Student: What surface does this minibinder cover? Its target is the DNA polymerase, beta-like region from Methanospirillum hungatei.

Target sequence: MSLSIYSGYSLMNHPLYPGFIREVKEDNDILAVYHYGSSVNRSDFRDIDICIISYNDEQSAFFDRLLHYSGSYAAMGTVPLDITLFSLLPLYIKIQVIREGIPVFIRDDDILFDKILKTNRQWDDYEPSYRIMIE

Starting binder: SKMAEEELRKLENLLELLQEKMKEIRESPDPNSPKSKKQIKILKKFQTKIARAYLRQVLIVAGIKIDDEEFEKKLQEILEKLDAQ

In silico complex, binder last:
Amino acid sequence: MSLSIYSGYSLMNHPLYPGFIREVKEDNDILAVYHYGSSVNRSDFRDIDICIISYNDEQSAFFDRLLHYSGSYAAMGTVPLDITLFSLLPLYIKIQVIREGIPVFIRDDDILFDKILKTNRQWDDYEPSYRIMIE
Amino acid sequence: SKMAEEELRKLENLLELLQEKMKEIRESPDPNSPKSKKQIKILKKFQTKIARAYLRQVLIVAGIKIDDEEFEKKLQEILEKLDAQ
Repeated sequence: MSLSIYSGYSLMNHPLYPGFIREVKEDNDILAVYHYGSSVNRSDFRDIDICIISYNDEQSAFFDRLLHYSGSYAAMGTVPLDITLFSLLPLYIKIQVIREGIPVFIRDDDILFDKILKTNRQWDDYEPSYRIMIE
Repeated sequence: SKMAEEELRKLENLLELLQEKMKEIRESPDPNSPKSKKQIKILKKFQTKIARAYLRQVLIVAGIKIDDEEFEKKLQEILEKLDAQ
């Protein structure tokens, strides 16, 4: 089986994507953006899941940033963009993002790699408990 | 495990912070503006995501398995309590 031909097309063709990615590139607090969830490899109608990874992990800034991006780029009359922040996500979803998602923007590969390593170490400690309960 | 309890604490704290943020918006000078209503809608959607993760985490820490139907029923109970403040 070749790679899915629908990977990324739902997001890159979204009417709000050009404005979204332009603002992302200009916002120096944004380290990376991932497209994740079932819309990565499927054409079904559902939310397009997007995760923003920021340099700044301060909790007080998270809700304002969530509200800004979700408010600015909520889809109208089409498949909604479901925008989340990595720092606000439960660990099992963070793992889904970094292992199954596709990065659509990366500002600094080395810093992103460090965050990925940290998340993987947290998951290695946690995964046995999680796997037992969901299986 | 220590990480499983730490994740539970993180999710509890996040639910509390969400409630405080929604309270701030509801107590703002213009709580019924289109902007404030949109903000509440966004935060409630995110609250549902976190409440789901919280319930899973409670079950993990307690060592309890339930089927999907009972899970969704319990999730709705949690969301109703959060709405009641």

Tutor: Two binder helices lie across a largely hydrophobic surface. It runs from the target's Phe63, Leu66 and Leu67, past Leu88, Pro90 and Tyr92, to a helix bearing Tyr126 and Met133. All structures and outcomes here are predictions, with no affinity measurements behind them. Each design is compared with the parent, the best so far.

Student: In the binder's first helix, Ala4 rests on the target's Tyr126. What does Ala4→Leu do?

Tutor: It comes out ahead in the prediction and becomes the parent. Leucine keeps Tyr126 and also reaches Ser129, probably covering surface that alanine leaves open.

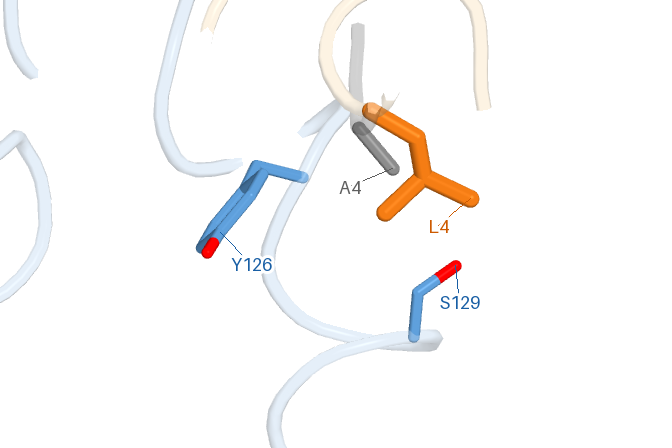
Ala4→Leu beside Tyr126 and Ser129, with the old side chain gray, the new one orange and target residues blue. Throughout, dashed lines are the polar contacts of just the one model drawn; the text counts only contacts that most of the models share.

Student: What about Lys21→Arg with Phe46→Leu? Lys21 touches the target's Phe63 and forms a salt bridge with Asp64, while Phe46, in the second helix, contacts Phe63, Leu66 and Leu88.

Tutor: The ranking hardly moves, so the parent stays. Arginine preserves lysine's contacts. Leucine retains only Leu88, but the binder's Ile42 picks up Leu66, perhaps compensating.

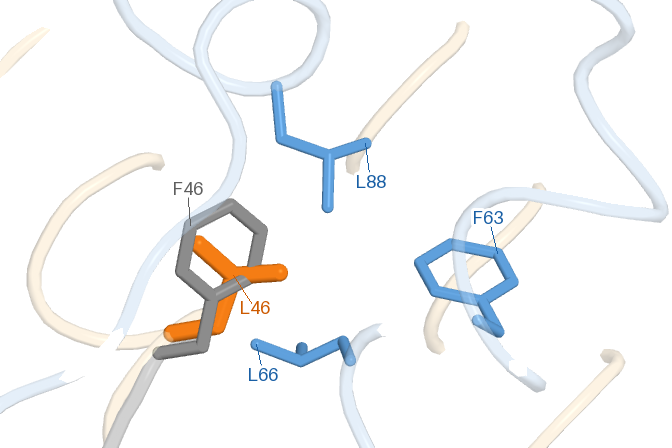
Phe46→Leu with the target's Phe63, Leu66 and Leu88.

Student: Binder Leu14 sits against Leu88, and Ile42 against Leu67 and Ser70. How do Leu14→Trp and Ile42→Gln fare?

Tutor: The predicted effect is strongly negative. Tryptophan adds Gln59 and Phe62, but glutamine only grazes its neighbors, and the binder's Ile50 loses Pro90. Crowding at 14 or lost hydrophobic packing at 42 could be responsible.

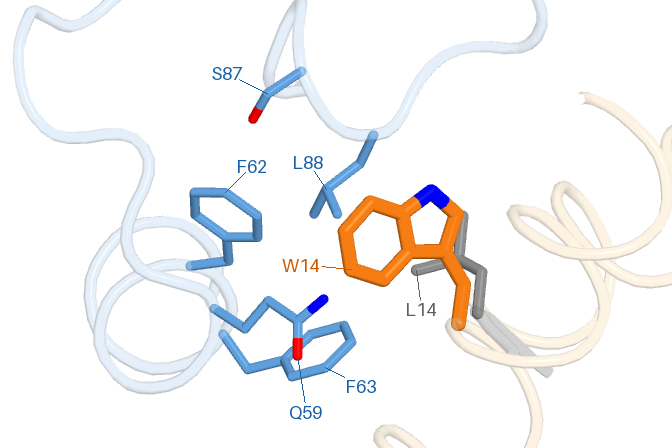
Leu14→Trp near the target's Gln59, Phe62 and Leu88.

Student: And Ala53→Lys, where the binder's alanine meets Pro90 and Tyr92?

Tutor: That is predicted to destabilize the complex greatly. Lysine keeps Pro90 but loses Tyr92, and the binder's distant Met3 loses contacts too. A long, charged chain probably fits this snug spot poorly and shifts the binder.

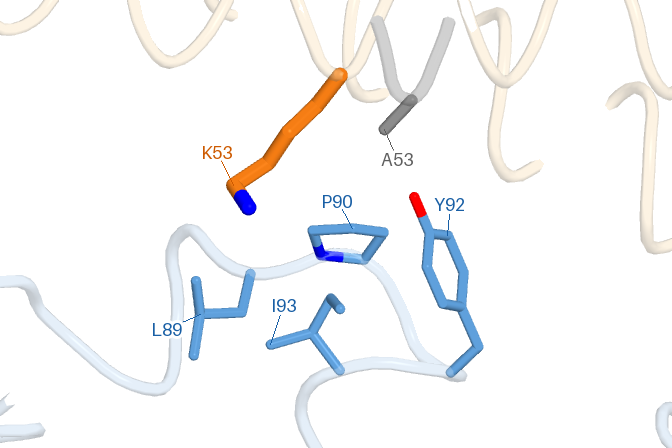
Ala53→Lys beside the target's Pro90 and Tyr92.

Student: Suppose we pair Leu43→Gln with Arg56→Phe. The leucine touches the target's Leu67, the arginine its Tyr92.

Tutor: The design ranks far lower. Phenylalanine extends from Tyr92 to Tyr130, Met133 and Ile134. Glutamine still meets Leu67, but the binder's Gln39 no longer does, and Met3 loses Asp125. A polar group against Leu67 may be costly, though the pair leaves the cause open.

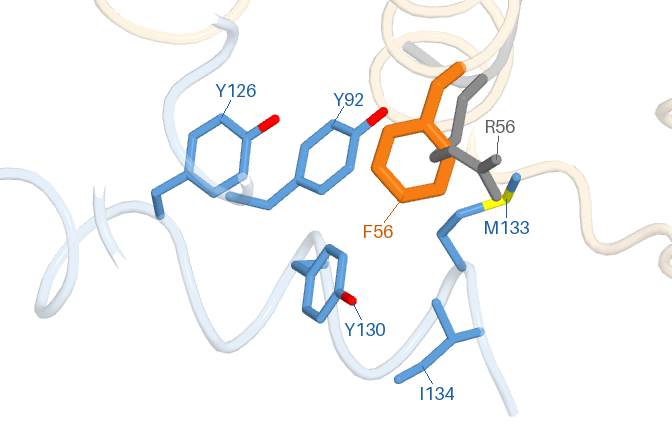
Arg56→Phe among the target's Tyr92, Tyr130, Met133 and Ile134.

Student: Binder Lys10 lies near the target's like-charged Lys94, and Leu18 rests on Phe63. What comes of Lys10→Arg with Leu18→Ala?

Tutor: The predicted effect is positive, and both are carried forward. Arginine, still near Lys94, hydrogen-bonds to the backbone of Ser87 and Leu89. Alanine keeps Phe63, while the binder's Ile42 gains Leu66 and Leu43 gains Phe63. Either the hydrogen bonds or closer seating could explain the gain.

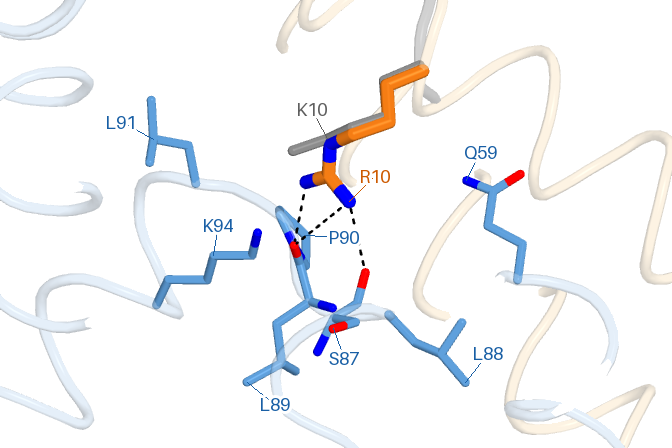
Lys10→Arg near the target's Ser87, Leu89 and Lys94.

Student: Does Leu17→Ile matter? That leucine contacts the target's Gln59 and Phe63.

Tutor: The prediction is about level, and the parent stands. Isoleucine gives up Gln59 but holds Phe63, which the binder's Leu14 now touches too. Either hydrophobic shape seems adequate.

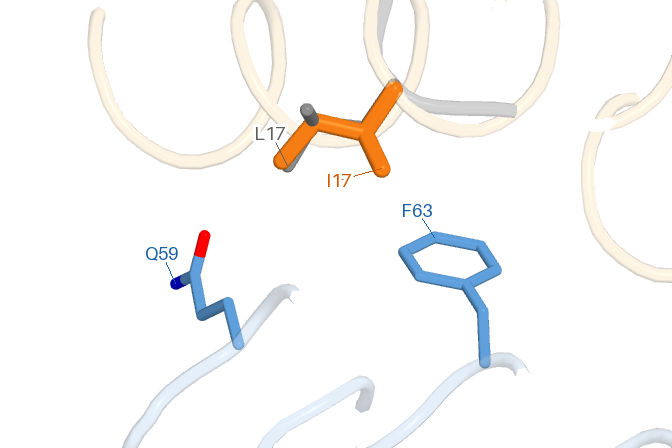
Leu17→Ile with the target's Gln59 and Phe63.

Student: How about Gln39→Lys, at a binder position leaning on Leu67?

Tutor: The predicted effect is neutral, so it is not kept. Lysine leans there too, plausibly because both side chains offer a carbon stem while their polar tips stay wet.

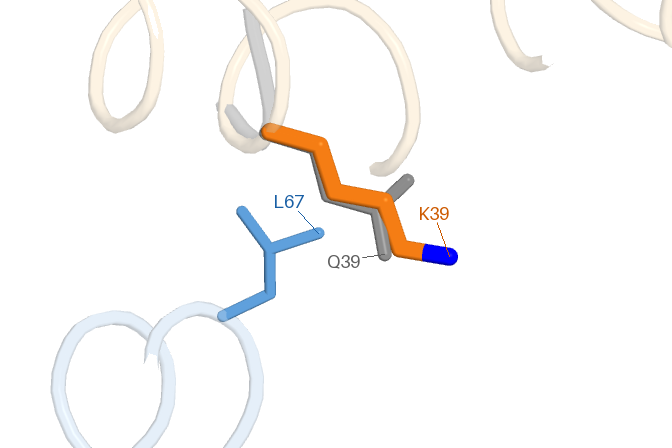
Gln39→Lys beside the target's Leu67.

Student: Ile64, in a binder loop, just brushes the target's Met133. What happens with Ile64→Tyr?

Tutor: It ranks alongside the parent, which remains. Tyrosine makes equally faint contact, suggesting this position is too peripheral for extra size to count.

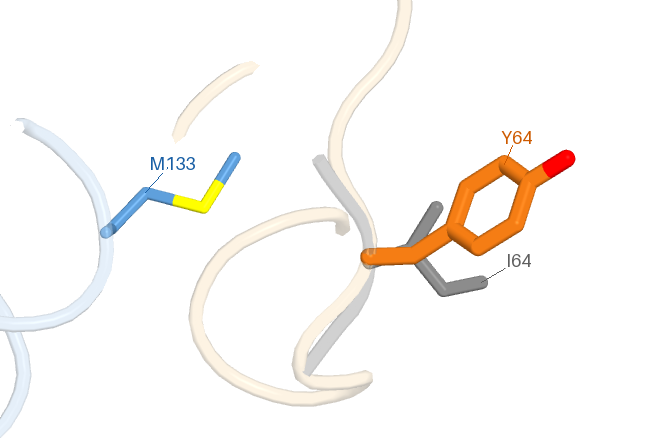
Ile64→Tyr near the target's Met133.

Student: Take Arg10→Asp with Ala18→Ile. Arg10 bonds to the Ser87 and Leu89 backbone, and Ala18 touches Phe63.

Tutor: This comes out far behind in the prediction. Aspartate finds no lasting contact, despite the target's oppositely charged Lys94 nearby, and it cannot donate hydrogen bonds to backbone carbonyls. Isoleucine keeps Phe63, but the binder's Ile42 loses Leu66, so added bulk at 18 may contribute.

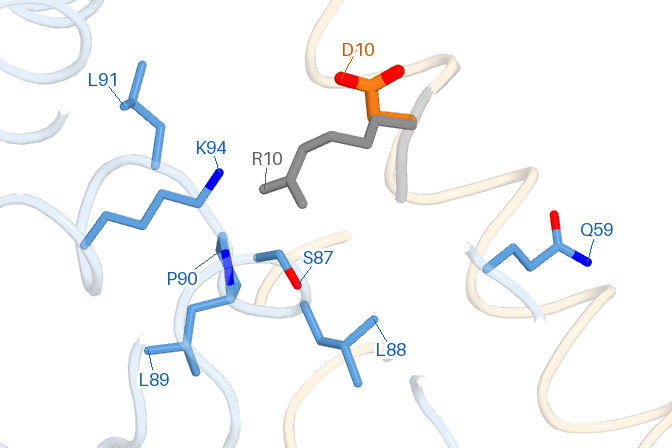
Arg10→Asp near the target's Ser87, Leu89 and Lys94.

Student: And Arg10→Gln alone, replacing that same backbone-bonding arginine?

Tutor: It ranks lower. Glutamine can donate hydrogen bonds, yet it settles on no target partner. With the change isolated, arginine's reach to that backbone looks valuable enough to outweigh any repulsion from Lys94.

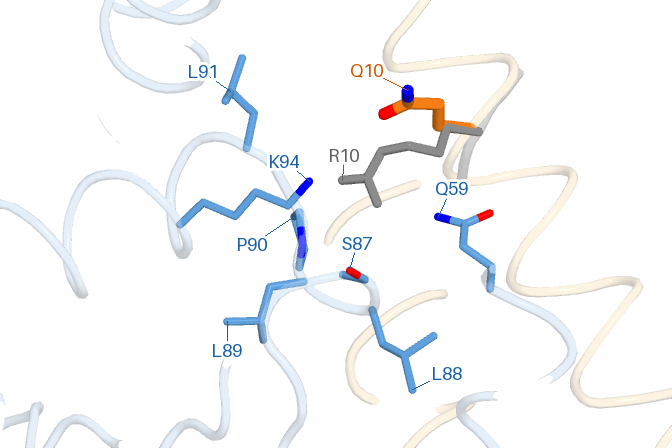
Arg10→Gln with the target's Ser87, Leu89 and Lys94.

Student: What of Leu17→Ala with Ile42→Trp? Leu17 meets Gln59 and Phe63, and Ile42 meets the target's Leu66, Leu67 and Ser70.

Tutor: They are predicted to destabilize the complex. Alanine keeps both partners, but tryptophan holds only Ser70, and the binder's Lys38 loses its hydrogen bond and packing with Gly71. The ring may be too large for the site, although trimming Leu17 could also cost something.

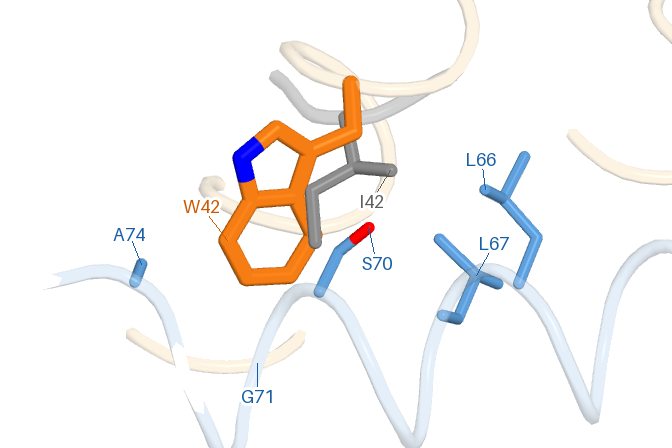
Ile42→Trp near the target's Leu66, Leu67, Ser70 and Gly71.

Student: Now consider Phe46→Gln with Arg56→Phe. Phe46 contacts Phe63, Leu66 and Leu88, and Arg56 lies against Tyr92 and hydrogen-bonds to it.

Tutor: The pair is predicted to stabilize the complex, making a new parent. Glutamine keeps Leu66 and Leu88, while phenylalanine trades the hydrogen bond for packing across Tyr92, Tyr130 and Met133. The binder's Leu14 gains Phe62 and Ile50 gains Phe63, though Leu11 loses Pro90. Neither change earns the credit alone. Since Phe56 appears here too, suspicion for the earlier setback falls on Leu43→Gln, albeit in a different parent.

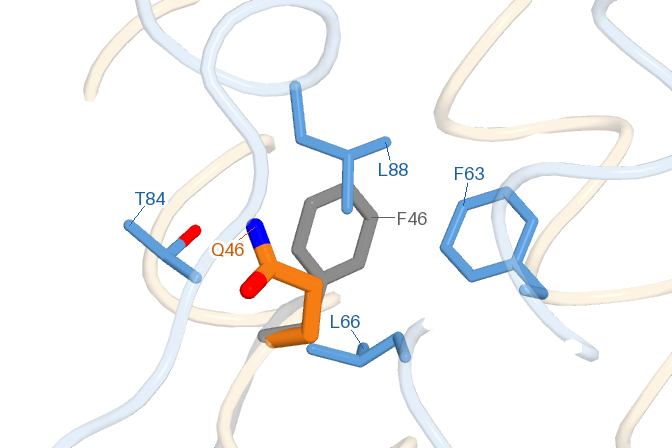
Phe46→Gln with the target's Phe63, Leu66 and Leu88.

Student: Binder Leu4 covers Tyr126 and Ser129, and Ala18 touches Phe63. How does Leu4→Asp with Ala18→Leu compare?

Tutor: It is roughly even in the prediction, and neither is adopted. Aspartate hydrogen-bonds to Ser129, and the binder's Ile60 moves onto Tyr126, possibly replacing the lost packing. Leucine keeps Phe63, so alanine does not seem essential at 18.

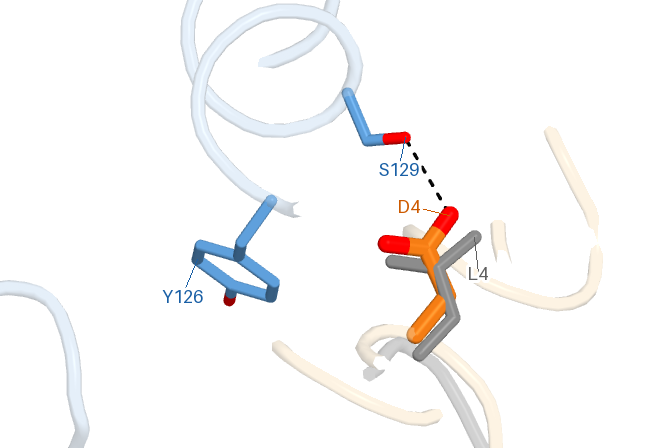
Leu4→Asp beside the target's Tyr126 and Ser129.

Student: What if Leu4→Asp comes instead with Gln39→Asn, at the position touching the target's Leu67?

Tutor: Again the ranking is about unchanged, and the parent stays. Asparagine keeps Leu67, and aspartate repeats its bond to Ser129. Position 4 apparently works through either packing or hydrogen bonding.

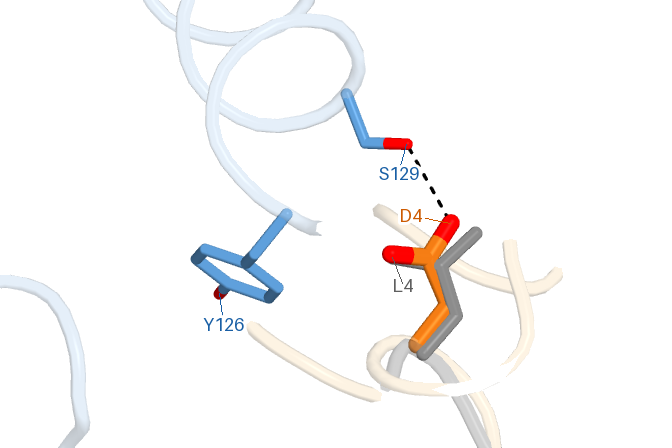
Leu4→Asp with the target's Tyr126 and Ser129.

Student: Next is Lys21→His with Ile64→Phe. Lys21 lies on Phe63 and Leu67 and pairs with the target's Asp64, while the binder's Ile64 skims Met133.

Tutor: No real predicted effect appears, so neither is retained. Histidine keeps only Phe63, and phenylalanine still skims Met133. The salt bridge seems dispensable, perhaps because water competes for those charges.

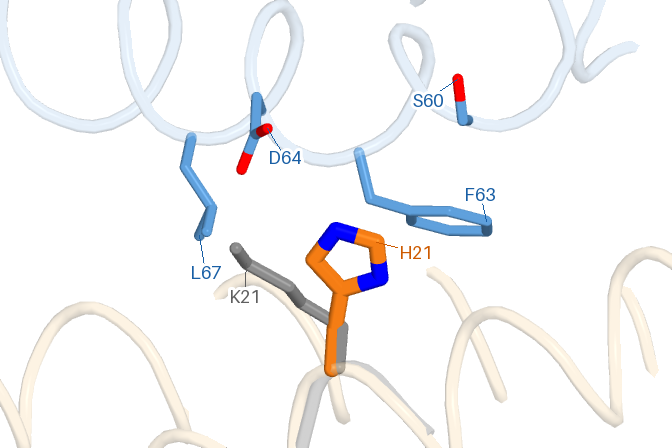
Lys21→His near the target's Phe63, Asp64 and Leu67.

Student: And Ile42→Val with Leu59→Val? Ile42 contacts Leu66, Leu67 and Ser70, and binder Leu59 hardly reaches Met133.

Tutor: The prediction is a near tie, leaving the parent in place. Val42 preserves all those contacts, and Val59 settles against Met133. A compact, branched hydrophobic residue seems sufficient at 42.

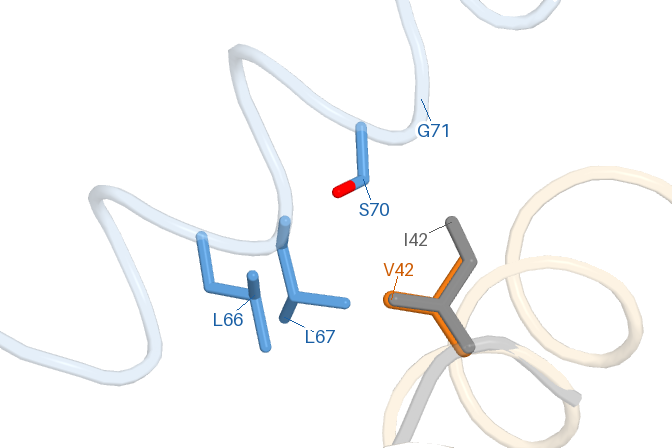
Ile42→Val among the target's Leu66, Leu67 and Ser70.

Student: Binder Lys45 forms a salt bridge with Asp82, and Phe56 spans Tyr92, Tyr130 and Met133. What follows from Lys45→Asn with Phe56→Ile?

Tutor: It ranks about the same and is not kept. Asparagine has no stable partner, and isoleucine retains only Tyr92. The binder's Asn13 regains a hydrogen bond to Gln59, but the contacts don't readily explain why the losses cost so little.

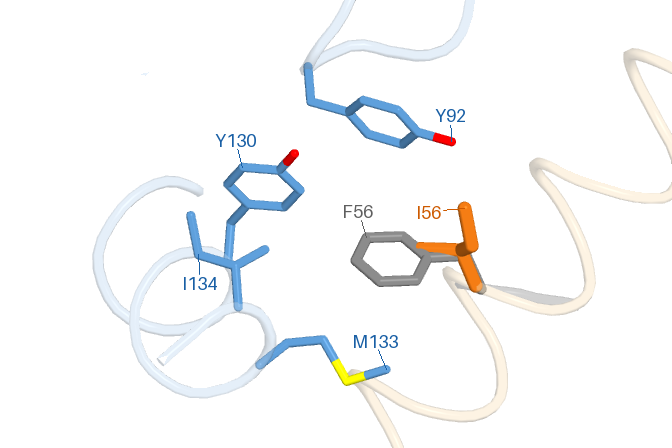
Phe56→Ile with the target's Tyr92, Tyr130 and Met133.

Student: Which design is best overall?

Tutor: The one carrying Ala4→Leu, Lys10→Arg, Leu18→Ala, Phe46→Gln and Arg56→Phe. It ranks far higher than the start, with a confidently predicted interface.

Its sequence is: SKMLEEELRRLENLLELAQEKMKEIRESPDPNSPKSKKQIKILKKQQTKIARAYLFQVLIVAGIKIDDEEFEKKLQEILEKLDAQ

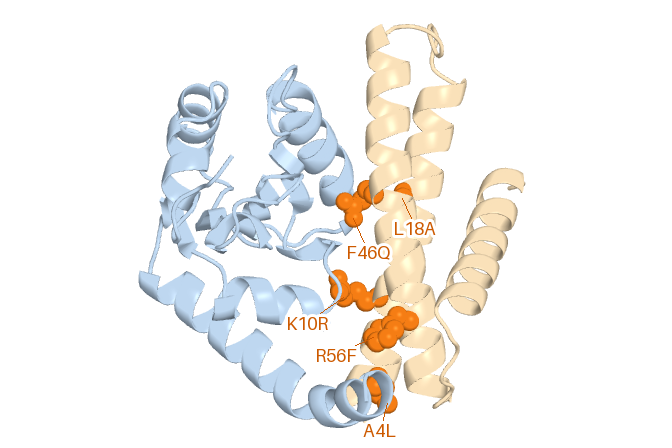
The whole final complex, with the target pale blue, the binder pale orange and side chains that differ from the start as orange spheres.

Student: So what does this target want from a binder?

Tutor: The predictions favor arginine at binder position 10, reaching the backbone of the target's Ser87 and Leu89, and a small residue such as alanine at 53, against Pro90. At 4 they favor something that engages Ser129, whether leucine or aspartate.

Around the target's Phe63, Leu66, Leu67 and Leu88, they favor moderate hydrophobic side chains: leucine at 14 and 43, leucine or isoleucine at 17, and isoleucine or valine at 42. Glutamine at 46 with phenylalanine at 56 is favored as a pair, though the ring at 56 appears replaceable. Binder positions 21, 39, 45 and 64 look permissive.

They disfavor lysine at 53 and glutamine at 10. On the less certain evidence of paired changes, they also argue against aspartate at 10, tryptophan at 14 or 42, and glutamine at 42 or 43.